Interviewer: The target is a DNA-binding MarR family transcriptional regulator from Rhodospirillales.

Target sequence: MTTQDPIPPDAPHPRCDACATGQPAPTAPDPPSGAAGTTDGEDAGAARVLRLETFLPYRLSVLANTISHAVALAYRDRFGLGVAEWRVMATLGERSAAPPSPAETPPCANTVAARTAMDKVQVSRAIARMITAGLVSRAPDPHDRRRAILSLTPEGRAIYERIVPAALDYEQRLMALLTDSERACLSRLIDKLMTNARSVEGATPADLTPPR

Starting minibinder: SDELFERLIREAPGENFDEEIFKMMARDQLAEEDSGDLSDEEFEEKVEEYGEKYYKRYKEYWRRR

The two are predicted to dock like this:
């Protein structure tokens, strides 16, 4: 009955991607009732209601899940890859398609984890499965023998090259309703949010810090 | 560092990982933690040691289950 692939572990991955299966972000316990008289406000006196349709972290999670589901059509059923394996493949495929610049670090497992914002254990498991399946190989870094670098095998590269056109086609269709100006603005806003999200990651919200 | 290995062991039911996977993770962890105090030979010895240690734990953990 339960012959599904091994259940992903309960890794303590950050909030946004732990629910890539379409589950909502951490629950707001009440429905978004429009409490009468609540202003759209900046007002400090407003009731503390988390409205999901305007709570940006939730909206981004839903959008990311929707997009991930659609991109998965390009790799899951045809090639038996999970999302973690696709992210490893995409990270490796991007680099080996062009000569690395002199400043580029050759890809290793830590590079993959940082690039994809994936939990290190999930990355290690995905890489291990791909090595066993003959899609990824590793070798010592010739410039730092303490490091191992990862690359796609010829079989892995062939699969990557079959997935990429479908993924790029989806991206074009997804972006079709945006003007060039809106695309540029979106890119800048994503960069700003990513930078600030990393800056505030260690901050403890005042409400969750024990009183002094 | 041991926490990542223990999670890898616990979270891999039915994965059938071999010893080289554990050596891979050991190398990555040791290289990240490397303060420069180890000679190259000492580094490689620790990679082999940790890889073998956690592979044996992996096999034992799932053998009984």
């Amino acid at each position: 009955m339960t012959t599904q692939d091994p259940i992903p572990p309960d890794a303590p991955h950050p909030r946004c991607d732990a629910c890539a299966t379409g589950q909502p972000a951490p629950t707001a316990p009440d429905p978004p009732s429009g409490a009468a008289g609540t202003t759209d406000g900046e007002d400090a006196g407003a009731a503390r209601v988390l409205r999901l349709e305007t709570f940006l972290p939730y909206r981004l999670s839903v959008l990311a899940n929707t997009i991930s589901h659609a991109v998965a059509l390009a790799y899951r059923d045809r090639f038996g890859l999970g999302v973690a394996e696709w992210r490893v493949m995409a990270t490796l495929g991007e680099r080996s398609a062009a000569p690395p610049s002199p400043a580029e670090t050759p890809p290793c497992a830590n590079t993959v984890a940082a690039r994809t914002a994936m939990d290190k254990v999930q990355v290690s498991r995905a890489i291990a499965r791909m090595i066993t399946a003959g899609l990824v190989s590793r070798a010592p870094d010739p410039h730092d023998r303490r490091r191992a670098i990862l690359s796609l095998t010829p079989e892995g590269r062939a699969i990557y090259e079959r997935i990429v056109p479908a993924a790029l086609d989806y991206e074009q269709r997804l972006m079709a309703l945006l003007t060039d100006s809106e695309r540029a603005c979106l890119s800048r806003l994503i960069d700003k949010l990513m930078t600030n999200a990393r800056s505030v990651e260690g901050a403890t919200p005042a409400d969750l810090t024990p009183p002094r | 560092s041991d926490e990542l290995f223990e999670r890898l062991i616990r979270e891999a039911p039915g994965e059938n990982f071999d010893e080289e996977i554990f050596k891979m993770m050991a190398r990555d962890q040791l290289a990240e933690e490397d303060s420069g105090d180890l000679s190259d030979e000492e580094f490689e010895e620790k990679v082999e040691e940790y890889g073998e240690k956690y592979y044996k734990r992996y096999k034992e953990y799932w053998r009984r289950r």

Designer: Every structure and outcome here is a computed prediction, with no binding measurements behind it.

Interviewer: The first variant is A12I. The binder's Ala12 sits in a loop and only grazes target Arg125. What happens?

Designer: The edit is predicted to be harmless, with no real gain. Ile12 rests against Arg125, while binder Leu4 reaches target Val121 and binder Met24 reaches target Ala128 and Ile131. The extra contact apparently adds little, and the starting design remains the reference.

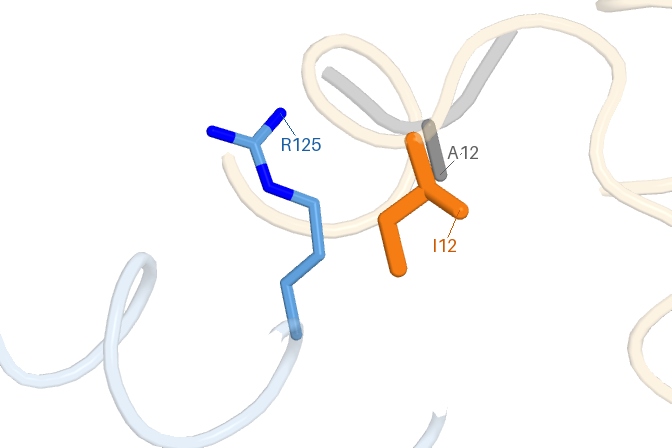
A12I beside target Arg125, with the old side chain gray, the new one orange and target residues blue. Each close-up shows one of several predicted models, with close polar atoms joined by dashes; a bond that most other predictions lack is treated as absent in the text.

Interviewer: What about R7E? In the binder's first helix, Arg7 forms a salt bridge with target Asp119 and leans on Val121.

Designer: Predicted binding stays about level, so the reference stands. Glu7 loses the bridge but still touches Val121, as binder Leu4 now does too. That charge pair seems dispensable.

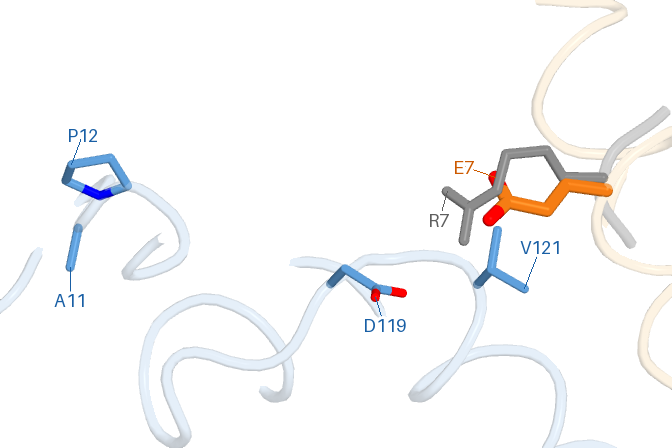
R7E with target Asp119, Val121, Ala11 and Pro12.

Interviewer: Take R27T/L38R. Arg27, in the binder's second helix, lies near the like-charged target Arg138, hydrogen-bonds to the backbone of Arg145 and lies against Arg146. The binder's loop residue Leu38 makes a backbone hydrogen bond to Arg146.

Designer: This pair is expected to hurt badly and is dropped. The complex cannot be placed reliably, so there are no new contacts to read. An arginine at 38 might repel the target's arginine-rich loop, but either edit could be responsible.

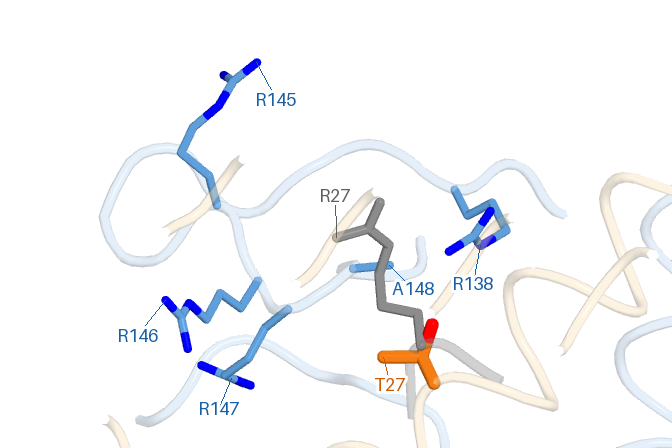
R27T laid onto the earlier design's pose, with target Arg138, Arg145, Arg146, Arg147 and Ala148.

Interviewer: And E32Q? Glu32, in the binder's second helix, pairs with target Lys120.

Designer: It is expected neither to help nor to hurt, and is not kept. Gln32 hydrogen-bonds to Lys120 and touches target Asn110, while binder Asp34 loses its salt bridge to target Arg146. A neutral polar partner seems adequate for this lysine.

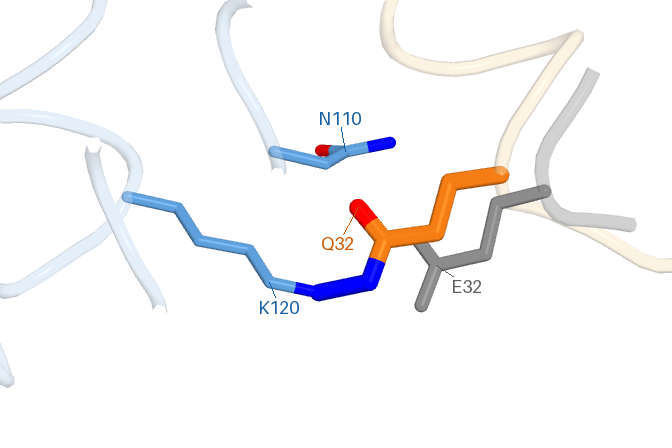
E32Q with target Asn110 and Lys120.

Interviewer: E15G/L38Y changes two binder loop residues. Glu15 forms salt bridges with target Arg125 and Arg129, and Leu38 has its backbone bond to target Arg146.

Designer: Together they are predicted to be harmless, leaving the reference as it is. Gly15 makes no lasting contact, but binder Glu11 now pairs with Arg125, perhaps compensating. Tyr38 keeps the backbone bond, which needs no particular side chain.

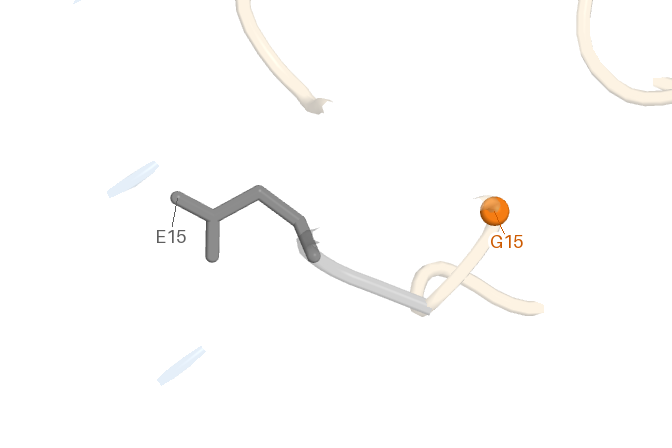
E15G, with the old binder laid onto the new pose and no target residue close enough to draw.

Interviewer: How does M24L/R27K fare? In the binder's second helix, Met24 lies against target Ile127 and Arg138, and Arg27 contacts target Arg145 and Arg146.

Designer: The variant is predicted to bind worse and is set aside. Lys27 retains those contacts, whereas Leu24 touches Arg138 but not Ile127. Branched leucine may lack methionine's reach, though the two edits cannot be separated.

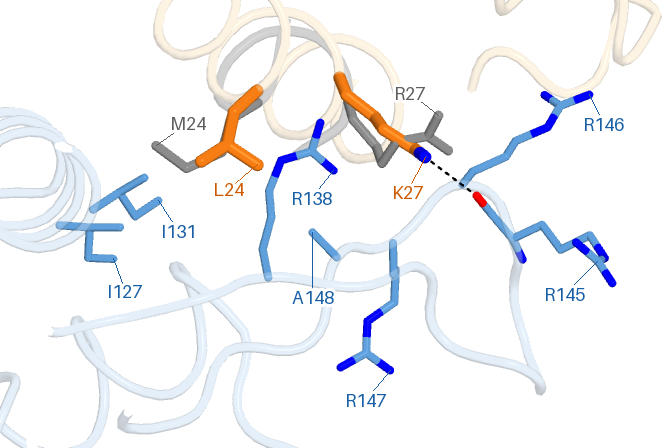
M24L/R27K with target Ile127, Ile131, Arg138 and the Arg145 to Ala148 stretch.

Interviewer: Consider E11Y/F43L. Glu11, in the binder's first helix, has a backbone hydrogen bond with target Arg125. Phe43, in its third helix, lies against target Arg146.

Designer: That is predicted to weaken binding severely, so neither edit stays. No dependable pose emerges. An aromatic ring suits arginine's flat, charged end, and losing it may matter, but the bulky Tyr11 could also be to blame.

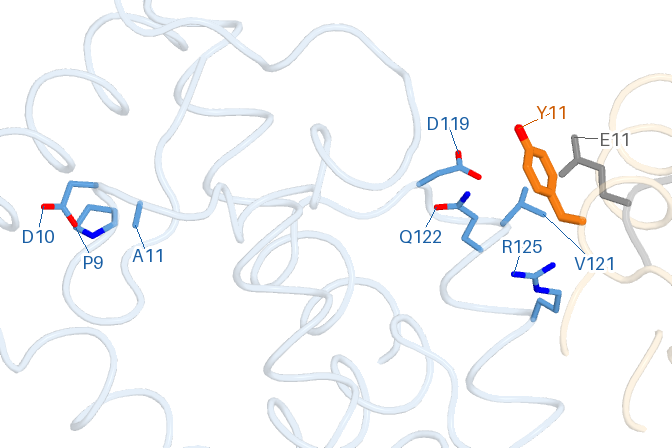
E11Y with target Asp119, Val121, Gln122 and Arg125, and Pro9 to Ala11.

Interviewer: What does A12S do, at the binder loop alanine that grazes target Arg125?

Designer: It is predicted to be helpful, and this variant becomes the reference. Ser12 still only brushes Arg125. Binder Met24 shifts from target Ile127 to Ile131, and binder Glu15 loses its bridge to Arg125. These contacts don't explain the gain, though a small polar residue may suit the loop.

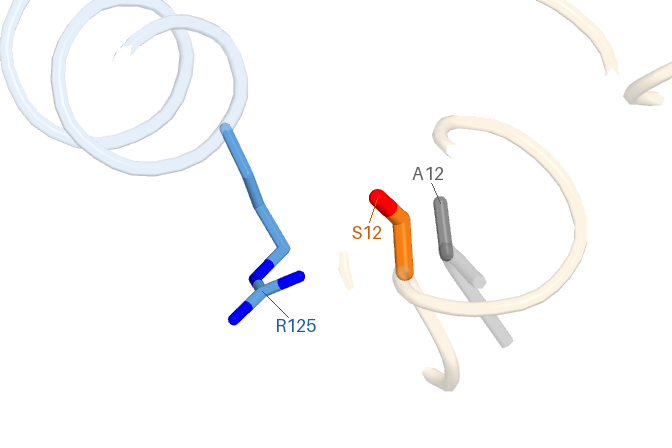
A12S beside target Arg125.

Interviewer: N16D alters a binder loop asparagine with no lasting target contact. Does it matter?

Designer: Little change in binding is expected, and it is not adopted. Asp16 just skims target Thr132 and finds no positive partner, which probably leaves its charge unused.

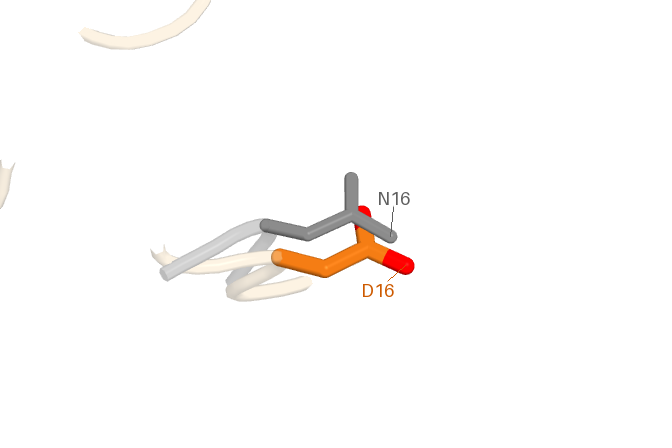
N16D, with no target residue near enough to draw.

Interviewer: How about L4F/E45R? In the reference, Leu4 of the binder's first helix touches target Lys120, while Glu45 of its third helix has no persistent target contact.

Designer: This variant is predicted to bind more tightly and becomes the reference, carrying both edits along with Ser12. Phe4 spreads across target Lys120, Val121 and Ser124. Binder Ser12 now hydrogen-bonds to target Arg125 and Glu15 regains its bridge there, though binder Glu32 loses a hydrogen bond to target Asn110. The ring's broader coverage is a plausible cause, since Arg45 stays clear of the target, but neither edit is tested alone.

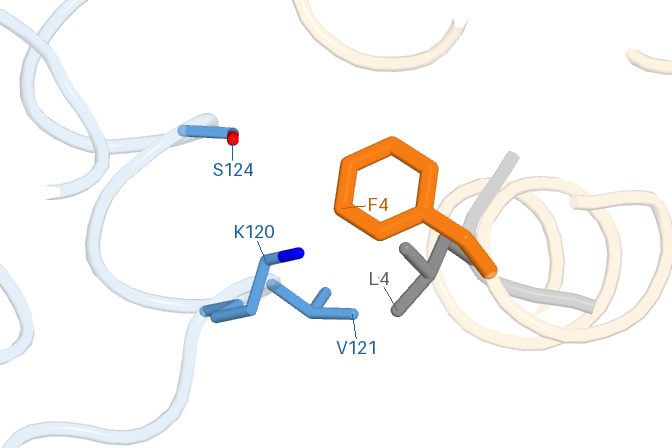
L4F with target Lys120, Val121 and Ser124.

Interviewer: And R27Q? In this reference, binder Arg27 merely sits close to the like-charged target Arg138.

Designer: The swap is predicted to be harmless but no improvement, so Arg27 stays. Gln27 hydrogen-bonds to the backbone of target Arg146, and binder Met24 gains a backbone bond with Arg138. Any repulsion between the arginines evidently costs little.

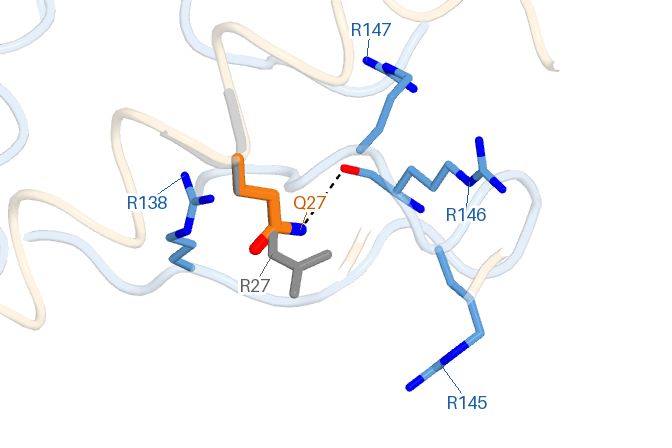
R27Q with target Arg138, Arg145, Arg146 and Arg147.

Interviewer: F4V/F43Q replaces two binder rings: Phe4 on target Lys120, Val121 and Ser124, and Phe43 on target Arg146.

Designer: It is predicted to be very harmful and is discarded. Val4 scarcely reaches Val121. Gln43 touches Arg146 and hydrogen-bonds to its backbone, but binder Leu38 and Asp40 lose their bonds to that arginine, and Ser12 loses its bond to target Arg125. Both patches appear to loosen, so the blame can't be assigned.

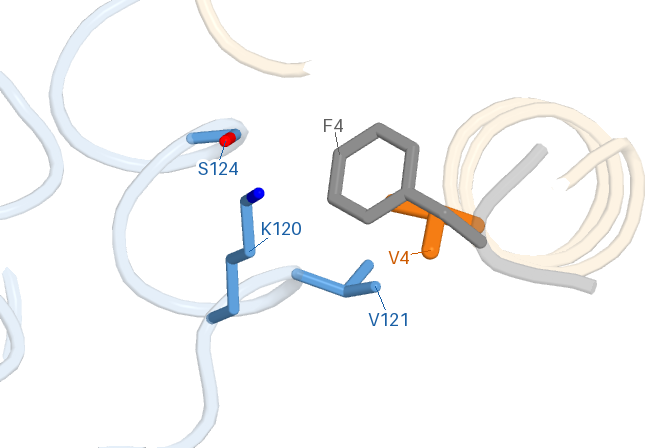
F4V with target Lys120, Val121 and Ser124.

Interviewer: What about F43E alone, putting an acid where the binder's ring meets target Arg146?

Designer: The variant is predicted to bind more weakly and is not kept. Glu43 touches Arg146 and forms a salt bridge with it, yet binder Ser12 and Glu15 lose their bonds to target Arg125. A matching charge seems a poor substitute for the ring.

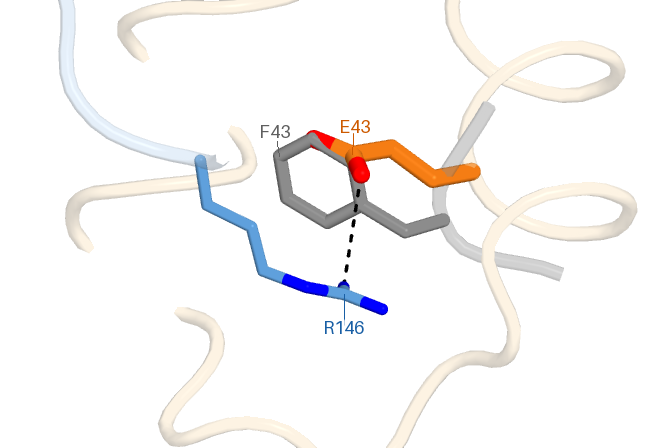
F43E beside target Arg146.

Interviewer: And F43V, at that same contact with target Arg146?

Designer: Predicted binding is far worse, so Phe43 stays. Val43 hardly reaches Arg146, while binder Ile21 leaves target Ala128 and binder Met25 leaves target Ser124. Being hydrophobic is apparently not enough. Every variant that replaces Phe43 does worse, suggesting that the ring's size and shape help seat the binder.

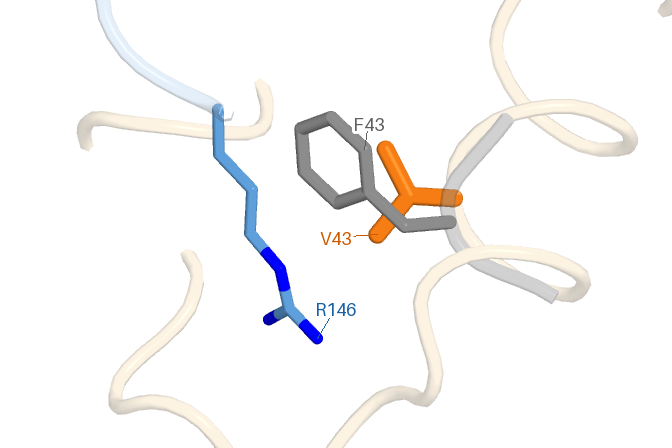
F43V beside target Arg146.

Interviewer: Take E15Y/R27Y. Binder Glu15 bridges to target Arg125 and Arg129, and binder Arg27 lies near target Arg138.

Designer: The pair is expected to hurt greatly and is rejected. Tyr15 lies against Arg125 and Arg129 without salt bridges. Tyr27 touches target Arg146 and hydrogen-bonds to the backbone of Arg145. Binder Glu11 picks up Arg125 as Ser12 lets go. Since earlier variants tolerate Gly15 and Gln27, added bulk at either site is a likelier cause than lost charge.

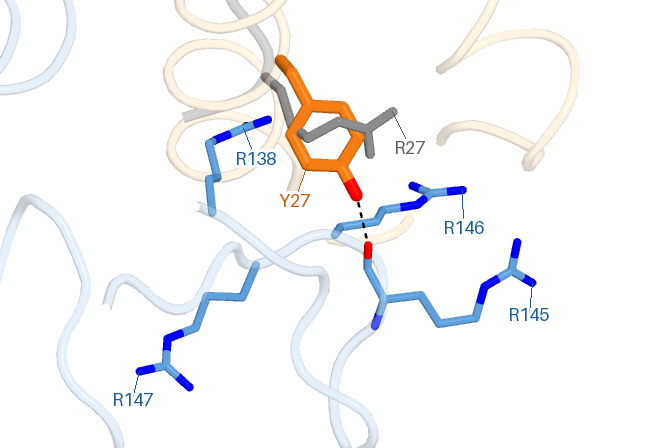
R27Y with target Arg138, Arg145, Arg146 and Arg147.

Interviewer: How does I21L/R27N do? In the binder's second helix, Ile21 rests on target Ala128, and Arg27 neighbors target Arg138.

Designer: It is predicted to weaken binding, so the reference holds. Leu21 touches Ala128 and target Ile131, which binder Met24 no longer reaches. Asn27 hydrogen-bonds to the backbone of target Arg146, and binder Glu32 settles against target Asn110 and Lys120. Leucine may be displacing Met24, but Asn27 could also contribute.

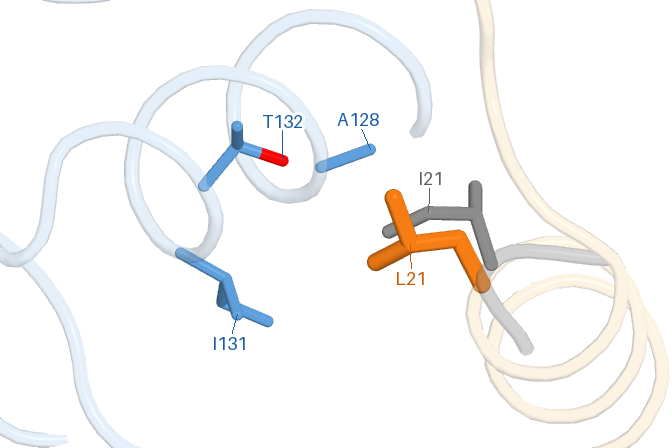
I21L with target Ala128, Ile131 and Thr132.

Interviewer: Which design comes out best overall?

Designer: The one carrying L4F/A12S/E45R, which is predicted to bind far better than the start, with a confidently modelled interface.

Its sequence is: SDEFFERLIRESPGENFDEEIFKMMARDQLAEEDSGDLSDEEFERKVEEYGEKYYKRYKEYWRRR

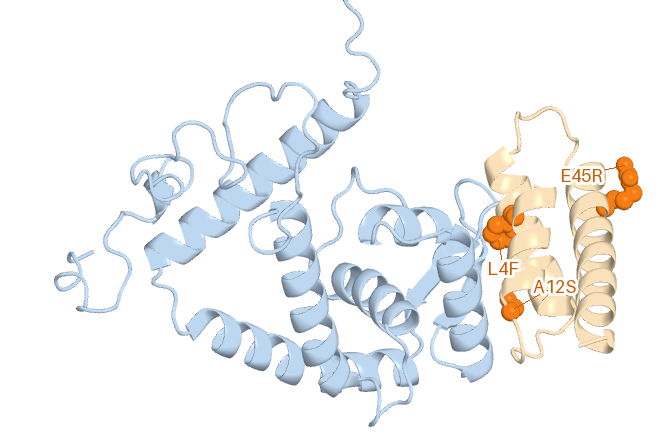
The final complex, with the target pale blue, the binder pale orange and side chains that differ from the start as orange spheres.

Interviewer: So what does this target want from a binder?

Designer: The predictions favor nonpolar contact along its Lys120 to Ile131 helix, with acidic and polar groups around its arginines. On the binder, that means phenylalanine at 4 over target Lys120, Val121 and Ser124, supported by Leu8, Phe17, Ile21 and Met24. At 12 they favor a small polar serine beside target Arg125.

The clearest preference is for binder Phe43 against target Arg146, which is also held by the binder's Asp34, Asp40 and backbone at 38 and 39. Binder Glu15, Asp28 and Glu32 meet target Arg125 and Arg129, Arg138, and Lys120 respectively, although the charges at 7, 15 and 32 each look replaceable.

Above all, the predictions argue against swapping Phe43 for a small or acidic residue. They also discourage valine at 4, tyrosine at 11, 15 or 27, leucine at 21 or 24, and arginine at 38, though those warnings come only from paired edits.